This site on a Mycobacteriaceae anti-sigma factor antagonist poses two chemical problems at once. An exposed strand edge offers backbone groups that need hydrogen-bond partners, while the helix beside it mixes hydrophobic side chains with acidic ones that are costly to take out of water.

The target sequence is: MKLTLSVHSSAHAARVRVVGDLDYGTAGLLVDTVSELLRDKGTLRDLHLDFTELAFCDSAGLSSLVRIHQRASAAGMHLHLDHRTPQLDRVLNITGLLEFLTTRPSAQESAESGASAESGESDIG

The starting binder is a nanobody: QVQLQESGGGLVQAGGSLRLSCAASGHTFSDYDMGWFRQAPGKEREFVGAISSDGRLTSYADSVKDRFTISRDNAKNTVYLEMNNLKPEDTAVYYCAAKPATRPGMRRQERYDYWGQGTQVTVSS

Here is the predicted structure of the unmutated complex.
């Protein structure tokens, strides 16, 4: 068994528990599952991916998280990466994706809304 | 063209456990997503949970979060519902249902074509 997903949803949030390996052979299941949740609609505002039982994540897995973030943002939902393992955190940090994937979508997501560039980064704002 | 038969219902004390089975006969069980629904007296039938044809995706109603587990054995053409920490509000007739895996909407009862006759679960306080 390489990856299994368990979905629990309420009126405004859906939670997907991700169990096993998120890799080239399995990432499609996660992307397809999220895509169906986004189409099911209702009033979902928050999408939670729960990594409590994530065992492994490679570059294809990371790419799937980026795609999921893009789709959730396009639908106006906030993506949450819950219970990230130390290994996942390290990979997200090394690849520079941690801040990108954990940034809250909003009307001020444009680069111009740097009211708190969060860490005094570039002044081009 | 698919026939479904639930079994394993009965009377159980609150806090107890029960395992329901749903045996399928007819054509290719592995082409179907399977769902569990329940109907309490005087109430509308509601979604309990579902499992994809290959077993990699499960989905649950919020009301049964962390208490119920769905599994399937495609070699035995059977789907199971393990119910733990049962409460009086879980008292209902439980129905097994099947829908083609190619049809979306695992949580929506109108997407399911084949239904069992139901099995009674009664949880005493």
């Amino acid at each position: 068994m390489k990856l299994t997903l368990s979905v629990h949803s309420s009126a405004h949030a859906a939670r997907v528990r991700v169990v096993g390996d998120l890799d080239y052979g399995t990432a499609g299941l996660l992307v397809d599952t999220v895509s169906e949740l986004l189409r099911d609609k209702g009033t979902l505002r928050d999408l939670h991916l729960d990594f409590t039982e994530l065992a492994f994540c490679d570059s294809a897995g990371l790419s799937s998280l980026v795609r999921i973030h893009q789709r959730a943002s396009a639908a106006g939902m906030h993506l949450h990466l819950d219970h990230r393992t130390p290994q996942l955190d390290r990979v997200l940090n090394i690849t520079g994706l941690l801040e990108f994937l954990t940034t809250r979508p909003s009307a001020q997501e444009s680069a111009e809304s740097g009211a708190s560039a969060e860490s005094g980064e570039s002044d081009i704002g | 063209q698919v026939q479904l038969q639930e079994s394993g219902g009965g009377l159980v004390q609150a806090g107890g456990s029960l395992r329901l089975s749903c045996a399928a006969s007819g054509h290719t069980f592995s082409d179907y997503d399977m769902g569990w629904f329940r109907q309490a007296p005087g109430k509308e039938r509601e979604f309990v949970g579902a499992i994809s044809s290959d077993g990699r995706l499960t989905s649950y109603a919020d009301s049964v979060k962390d208490r119920f587990t769905i599994s399937r054995d495609n070699a035995k053409n059977t789907v199971y519902l393990e119910m733990n920490n049962l409460k009086p509000e879980d008292t209902a007739v439980y129905y097994c249902a099947a829908k083609p895996a190619t049809r979306p909407g695992m949580r929506r009862q109108e997407r399911y074509d084949y239904w069992g006759q139901g099995t009674q679960v009664t949880v005493s306080s």

Nothing here has been assayed, and all structures and effects on binding are model predictions. Residues are numbered sequentially along each chain, without an antibody numbering scheme.

At the start, binder R56 and T58 in CDR2 and Y60 in the framework pair their backbones with the target strand at L5 and V7. Binder L57 lies against target L5 and T33, and the backbone of G105 in CDR3 hydrogen-bonds to target E36. Each step mutates the running best, initially this design, and only improvements carry forward.

With R56W, L57M and T58E in CDR2 and R107V in CDR3, the step 1 binder is predicted to fall far short of the running best. The three original CDR2 residues hold the target strand and nearby helix, while binder R107 only grazes target S9. The variant has no reliable placement, so neither its contacts nor the mutation responsible can be identified.

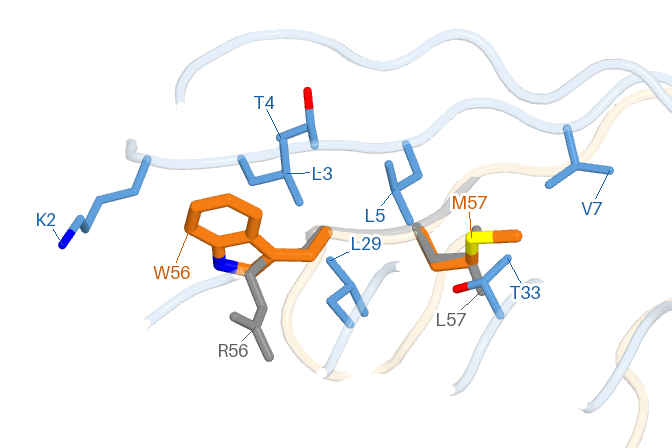
R56W and L57M are overlaid on the earlier pose near target L5, L29 and T33, with old side chains gray, new ones orange and target residues blue. In every panel, a dashed line is a polar contact in that particular model; the text follows the consensus of the predictions, so the two can differ.

Following D33N in CDR1, the step 2 complex is predicted to be much less stable. Binder D33 has no consistent contact with the target, yet replacing its carboxylate with a neutral amide leaves the pose uncertain. Contacts do not explain this, though the charge may help organize the binder's own loops.

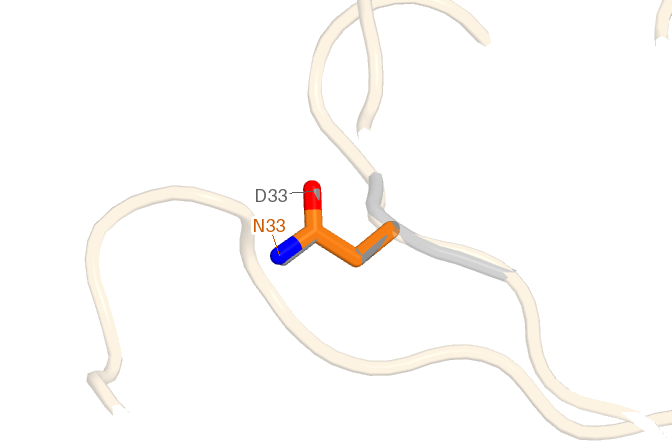
D33N is overlaid on the earlier pose, with no target residue near enough to draw.

Step 3 tests R56K in CDR2, and the predicted effect on binding is strongly unfavorable. Binder R56 pairs its backbone with target L5 and rests against target L29. Lysine keeps the positive charge but gives no dependable pose, which suggests that charge alone is insufficient here.

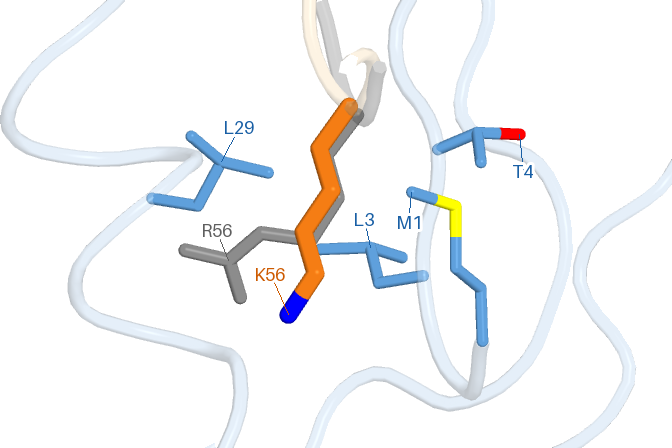
R56K is shown with target M1, L3, T4 and L29.

With R56L in place, the step 4 binder is expected to underperform the running best by a wide margin. Leucine might seem a natural partner for target L29, but the model cannot settle on a complex. Since lysine also fails, arginine's reach and flat guanidinium group may both matter.

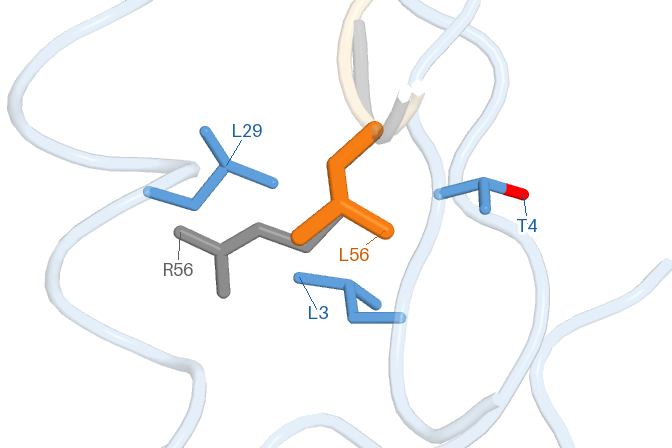
R56L is overlaid on the earlier pose beside target L3, T4 and L29.

Following R56Q, L57N, T58A and S59R, all in CDR2, the modelled complex in step 5 is far less stable. A polar amide replaces the leucine that covers target L5 and T33, and a bulky arginine replaces a serine that just reaches target V7. No trustworthy pose emerges, and losing binder R56 could be enough to account for that.

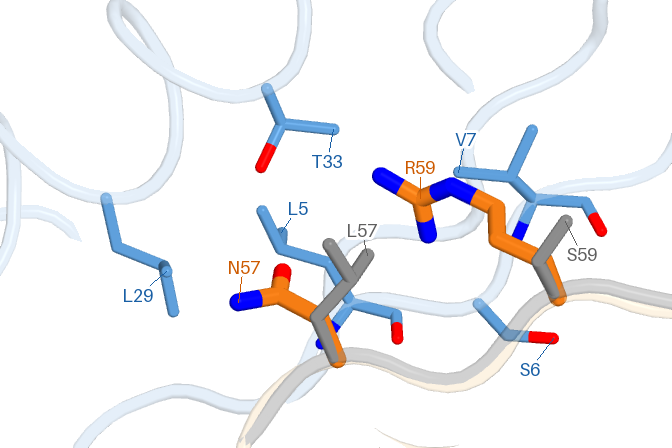
L57N and S59R are overlaid on the earlier pose near target L5, V7 and T33.

Step 6 combines R56I and T58S in CDR2 with P104G and G105V in CDR3, and the computed verdict is strongly unfavorable. The first pair alters residues bonded to the target strand, and the second changes backbone flexibility next to target E36. The variant cannot be placed with confidence, and the four effects cannot be separated.

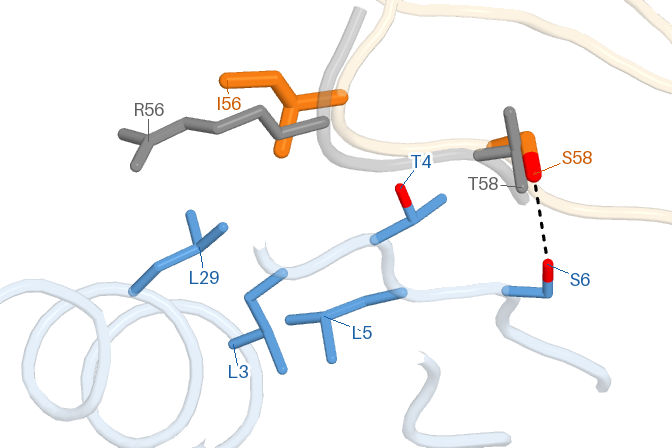
T58S and R56I are shown with target L3, T4, L5, S6 and L29.

With R107L in CDR3, the step 7 binder is predicted to outperform the running best. Arginine only brushes target S9, whereas leucine lightly touches target S9, D40 and K41. Such faint contacts explain little, although removing a positive charge near target K41 may help. R107L carries forward.

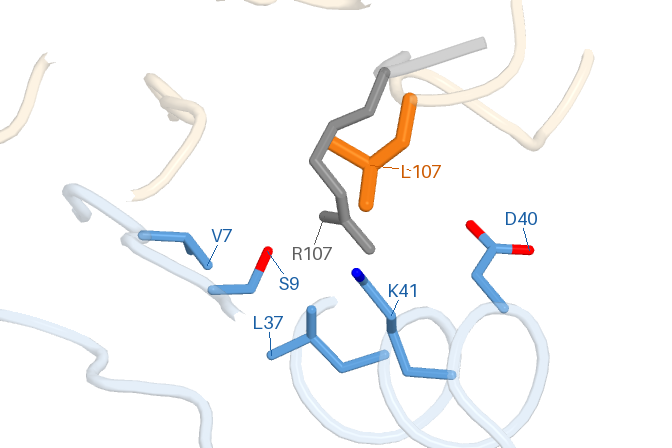
R107L is shown with target V7, S9, L37, D40 and K41.

Following R56E and S59Q in CDR2 and L107W and R108S in CDR3, the step 8 complex is predicted to be less stable. The binder adopts a different pose, with its E56 pairing with target L3 instead of L5. Binder Q59 reaches target L5 and T33, and binder W107 meets target V7. Binder R108's salt bridge to target D40 gives way to hydrogen bonds from serine to target E36, R39 and D40. The new contacts apparently do not compensate for the rearrangement, and no single mutation can be blamed.

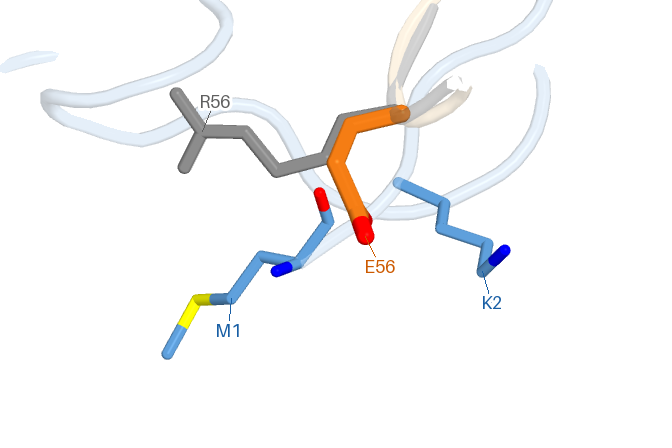
R56E is shown near target M1 and K2, with the old binder overlaid on the new pose.

Step 9 tests S59G in CDR2, and the prediction is strongly unfavorable. Serine makes marginal contact with target V7, glycine makes no lasting contact, and the pose shifts. In this design, added backbone freedom may loosen the segment that pairs with the target strand.

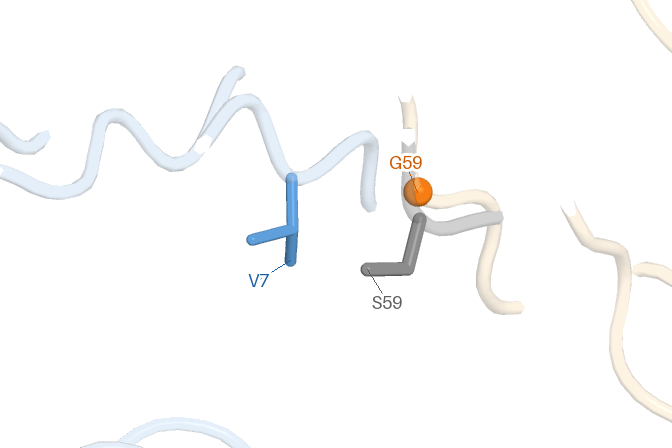
S59G is shown beside target V7.

With D31N in CDR1 and P104S, M106F and L107W in CDR3, the step 10 binder far outperforms the running best in the prediction. Where leucine only skimmed the surface, binder W107 lies against target V7, E36, L37, D40 and K41, and its backbone bonds to D40. Binder F106 makes backbone hydrogen bonds to target E36 and D40, where methionine had no steady contact. Binder N31 stays off the interface, and S104, like the proline before it, hardly reaches target E36.

Along the strand, binder S59 gains packing and a hydrogen bond with target V7, while binder T58 loses a hydrogen bond to the backbone of target L5. The likely gain is an indole bridging strand and helix, with the loop backbone satisfying the acids, but this step isolates no mutation. All four carry forward.

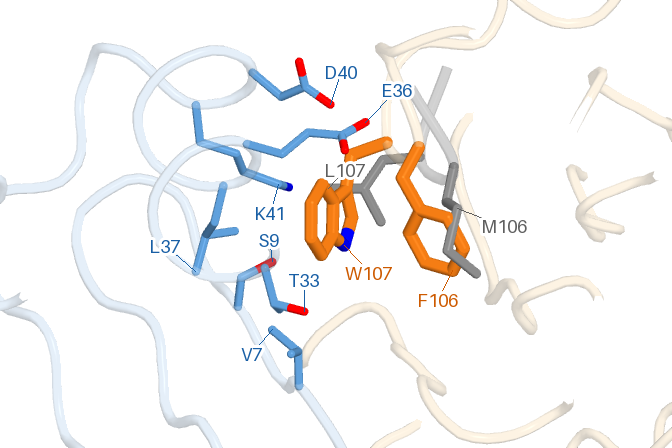
L107W and M106F are shown with target V7, E36, L37, D40 and K41.

Following W107Y, the step 11 complex is computed to be much less stable. Tyrosine still touches target L37 and D40 but loses V7, E36, K41 and the backbone bond to D40. Binder F106 also loses its bond to target D40, and binder S59 releases target V7, although binder T58 regains its lost bond. The smaller, phenolic ring seems unable to span strand and helix as the indole does.

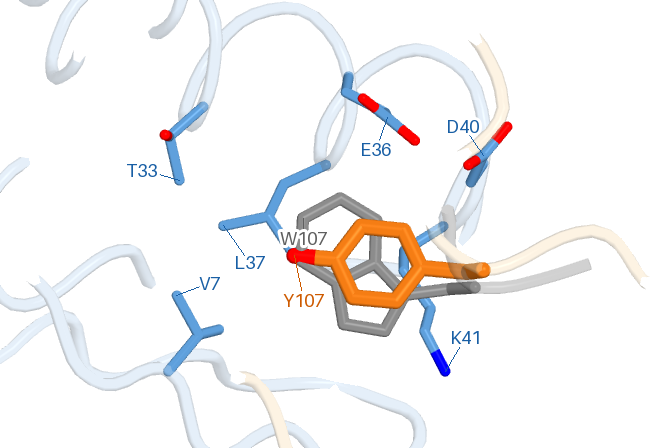
W107Y is shown with target V7, E36, L37, D40 and K41.

Step 12 applies S59G to the present running best, and the predicted effect is favorable. Glycine gives up serine's packing and hydrogen bond with target V7 and keeps only a glancing contact, so the contacts do not explain the gain. The same mutation is harmful in step 9; perhaps a better anchored CDR3 now lets CDR2 relax without slipping. S59G carries forward.

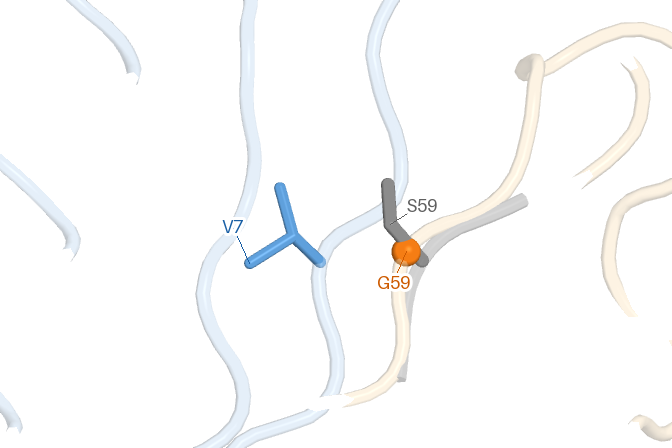
S59G is shown next to target V7.

With R56G in CDR2 and S104T, F106I and W107L in CDR3, the step 13 binder is predicted to trail the running best badly. The pose changes, with binder G56 pairing with target L3 instead of L5, and binder T104 and I106 moving to target D32 and L29, respectively. Binder L107 still finds target V7 and L37, but neither 106 nor 107 bonds to target D40 any longer. As in step 8, replacing binder R56 accompanies altered strand pairing, though the other mutations may contribute.

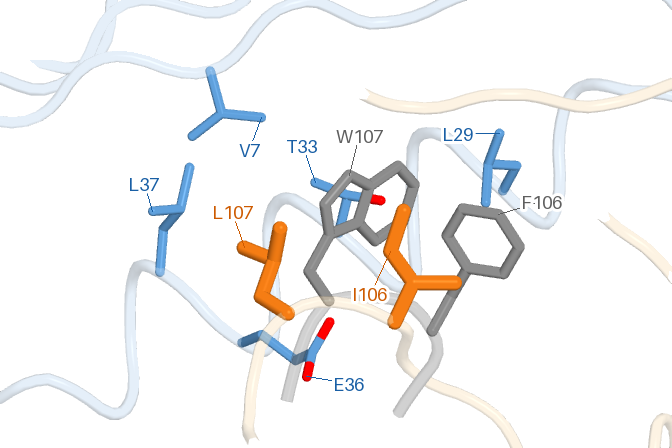
W107L and F106I are shown near target V7, L29, E36 and L37, with the old binder overlaid on the new pose.

Following F106I alone, the modelled complex in step 14 is far less stable. Binder position 106 loses its backbone bonds to target E36 and D40, and the neighboring W107 loses its packing against target E36 and its backbone bond to D40. Neither isoleucine here nor the original methionine engages the target steadily, so phenylalanine may act by holding the loop in a suitable shape.

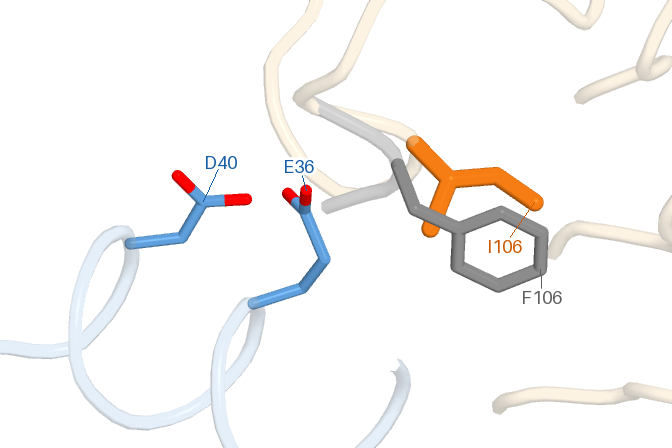
F106I is shown with target E36 and D40.

Step 15 tests G59L in CDR2, and the computed effect on binding is strongly unfavorable. Leucine trades glycine's slight contact with target V7 for packing against target L5, and binder R108 gains a salt bridge to target D40. However, binder framework residues Y60 and D62 lose their backbone pairing with target S9, and D62 leaves target S10. The added bulk plausibly pries apart that end of the paired strands.

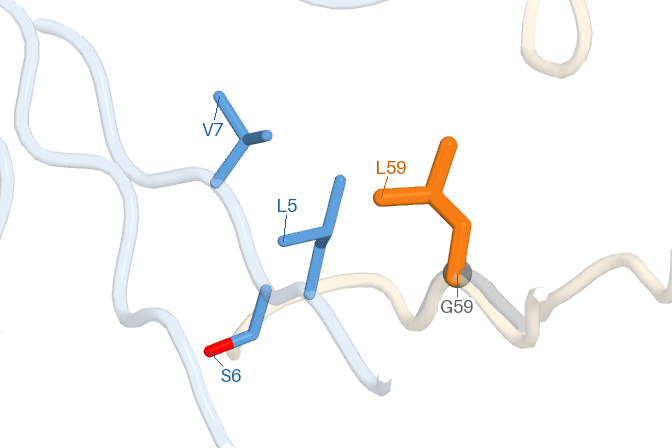
G59L is shown near target L5, S6 and V7, with the old binder overlaid on the new pose.

With L57Y in CDR2 and G105H, W107N and R108S in CDR3, the step 16 binder is expected to do far worse than the running best. The mutations enlarge the residue against target L5 and T33, add a side chain to the glycine bonded to target E36, and remove the indole and arginine that flank target D40. No reliable pose results. Losing tryptophan is a plausible cause given step 11, but it is not isolated here.

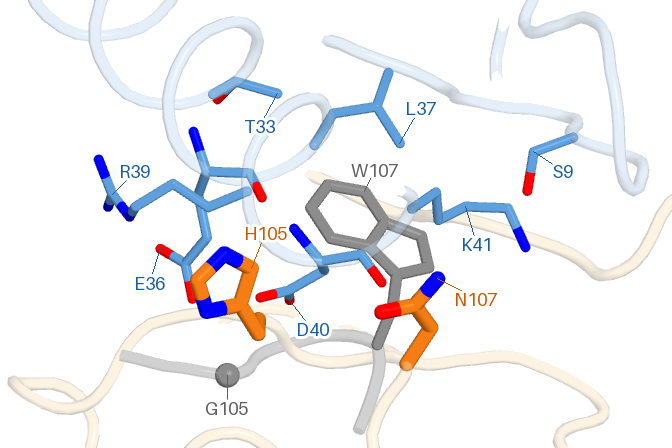
W107N and G105H are overlaid on the earlier pose near target E36, L37 and D40.

The best design overall comes from step 12 and is predicted to bind far better than the start, with a confidently modelled interface. It carries D31N, S59G, P104S, M106F and R107W, and its sequence is: QVQLQESGGGLVQAGGSLRLSCAASGHTFSNYDMGWFRQAPGKEREFVGAISSDGRLTGYADSVKDRFTISRDNAKNTVYLEMNNLKPEDTAVYYCAAKPATRSGFWRQERYDYWGQGTQVTVSS

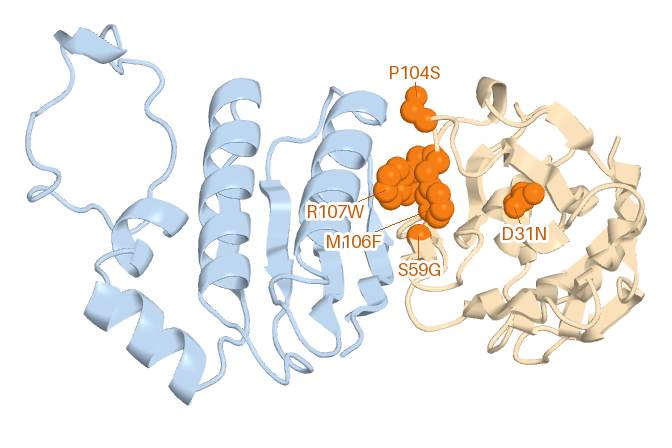
The final complex is shown with the target pale blue, the binder pale orange and the side chains that differ from the start as orange spheres.

The predictions favor a binder that pairs with the target strand at L5, V7 and S9 through the backbones of its own R56, T58, Y60 and D62. They favor arginine at binder position 56, against target L29, and every leading design keeps L57 against target L5 and T33, although that leucine is never tested alone. Binder position 59 does best small, with glycine preferred only once CDR3 grips the helix. For that grip, the predictions favor binder G105, F106 and W107 presenting their backbones to target E36 and D40, with phenylalanine apparently shaping the loop and tryptophan reaching both target V7 and L37.

On the binder, they argue against lysine or leucine at 56, leucine at 59, isoleucine at 106, tyrosine at 107 and asparagine in place of D33. They also disfavor new contacts that come at the cost of the strand pairing, even when those contacts include a salt bridge.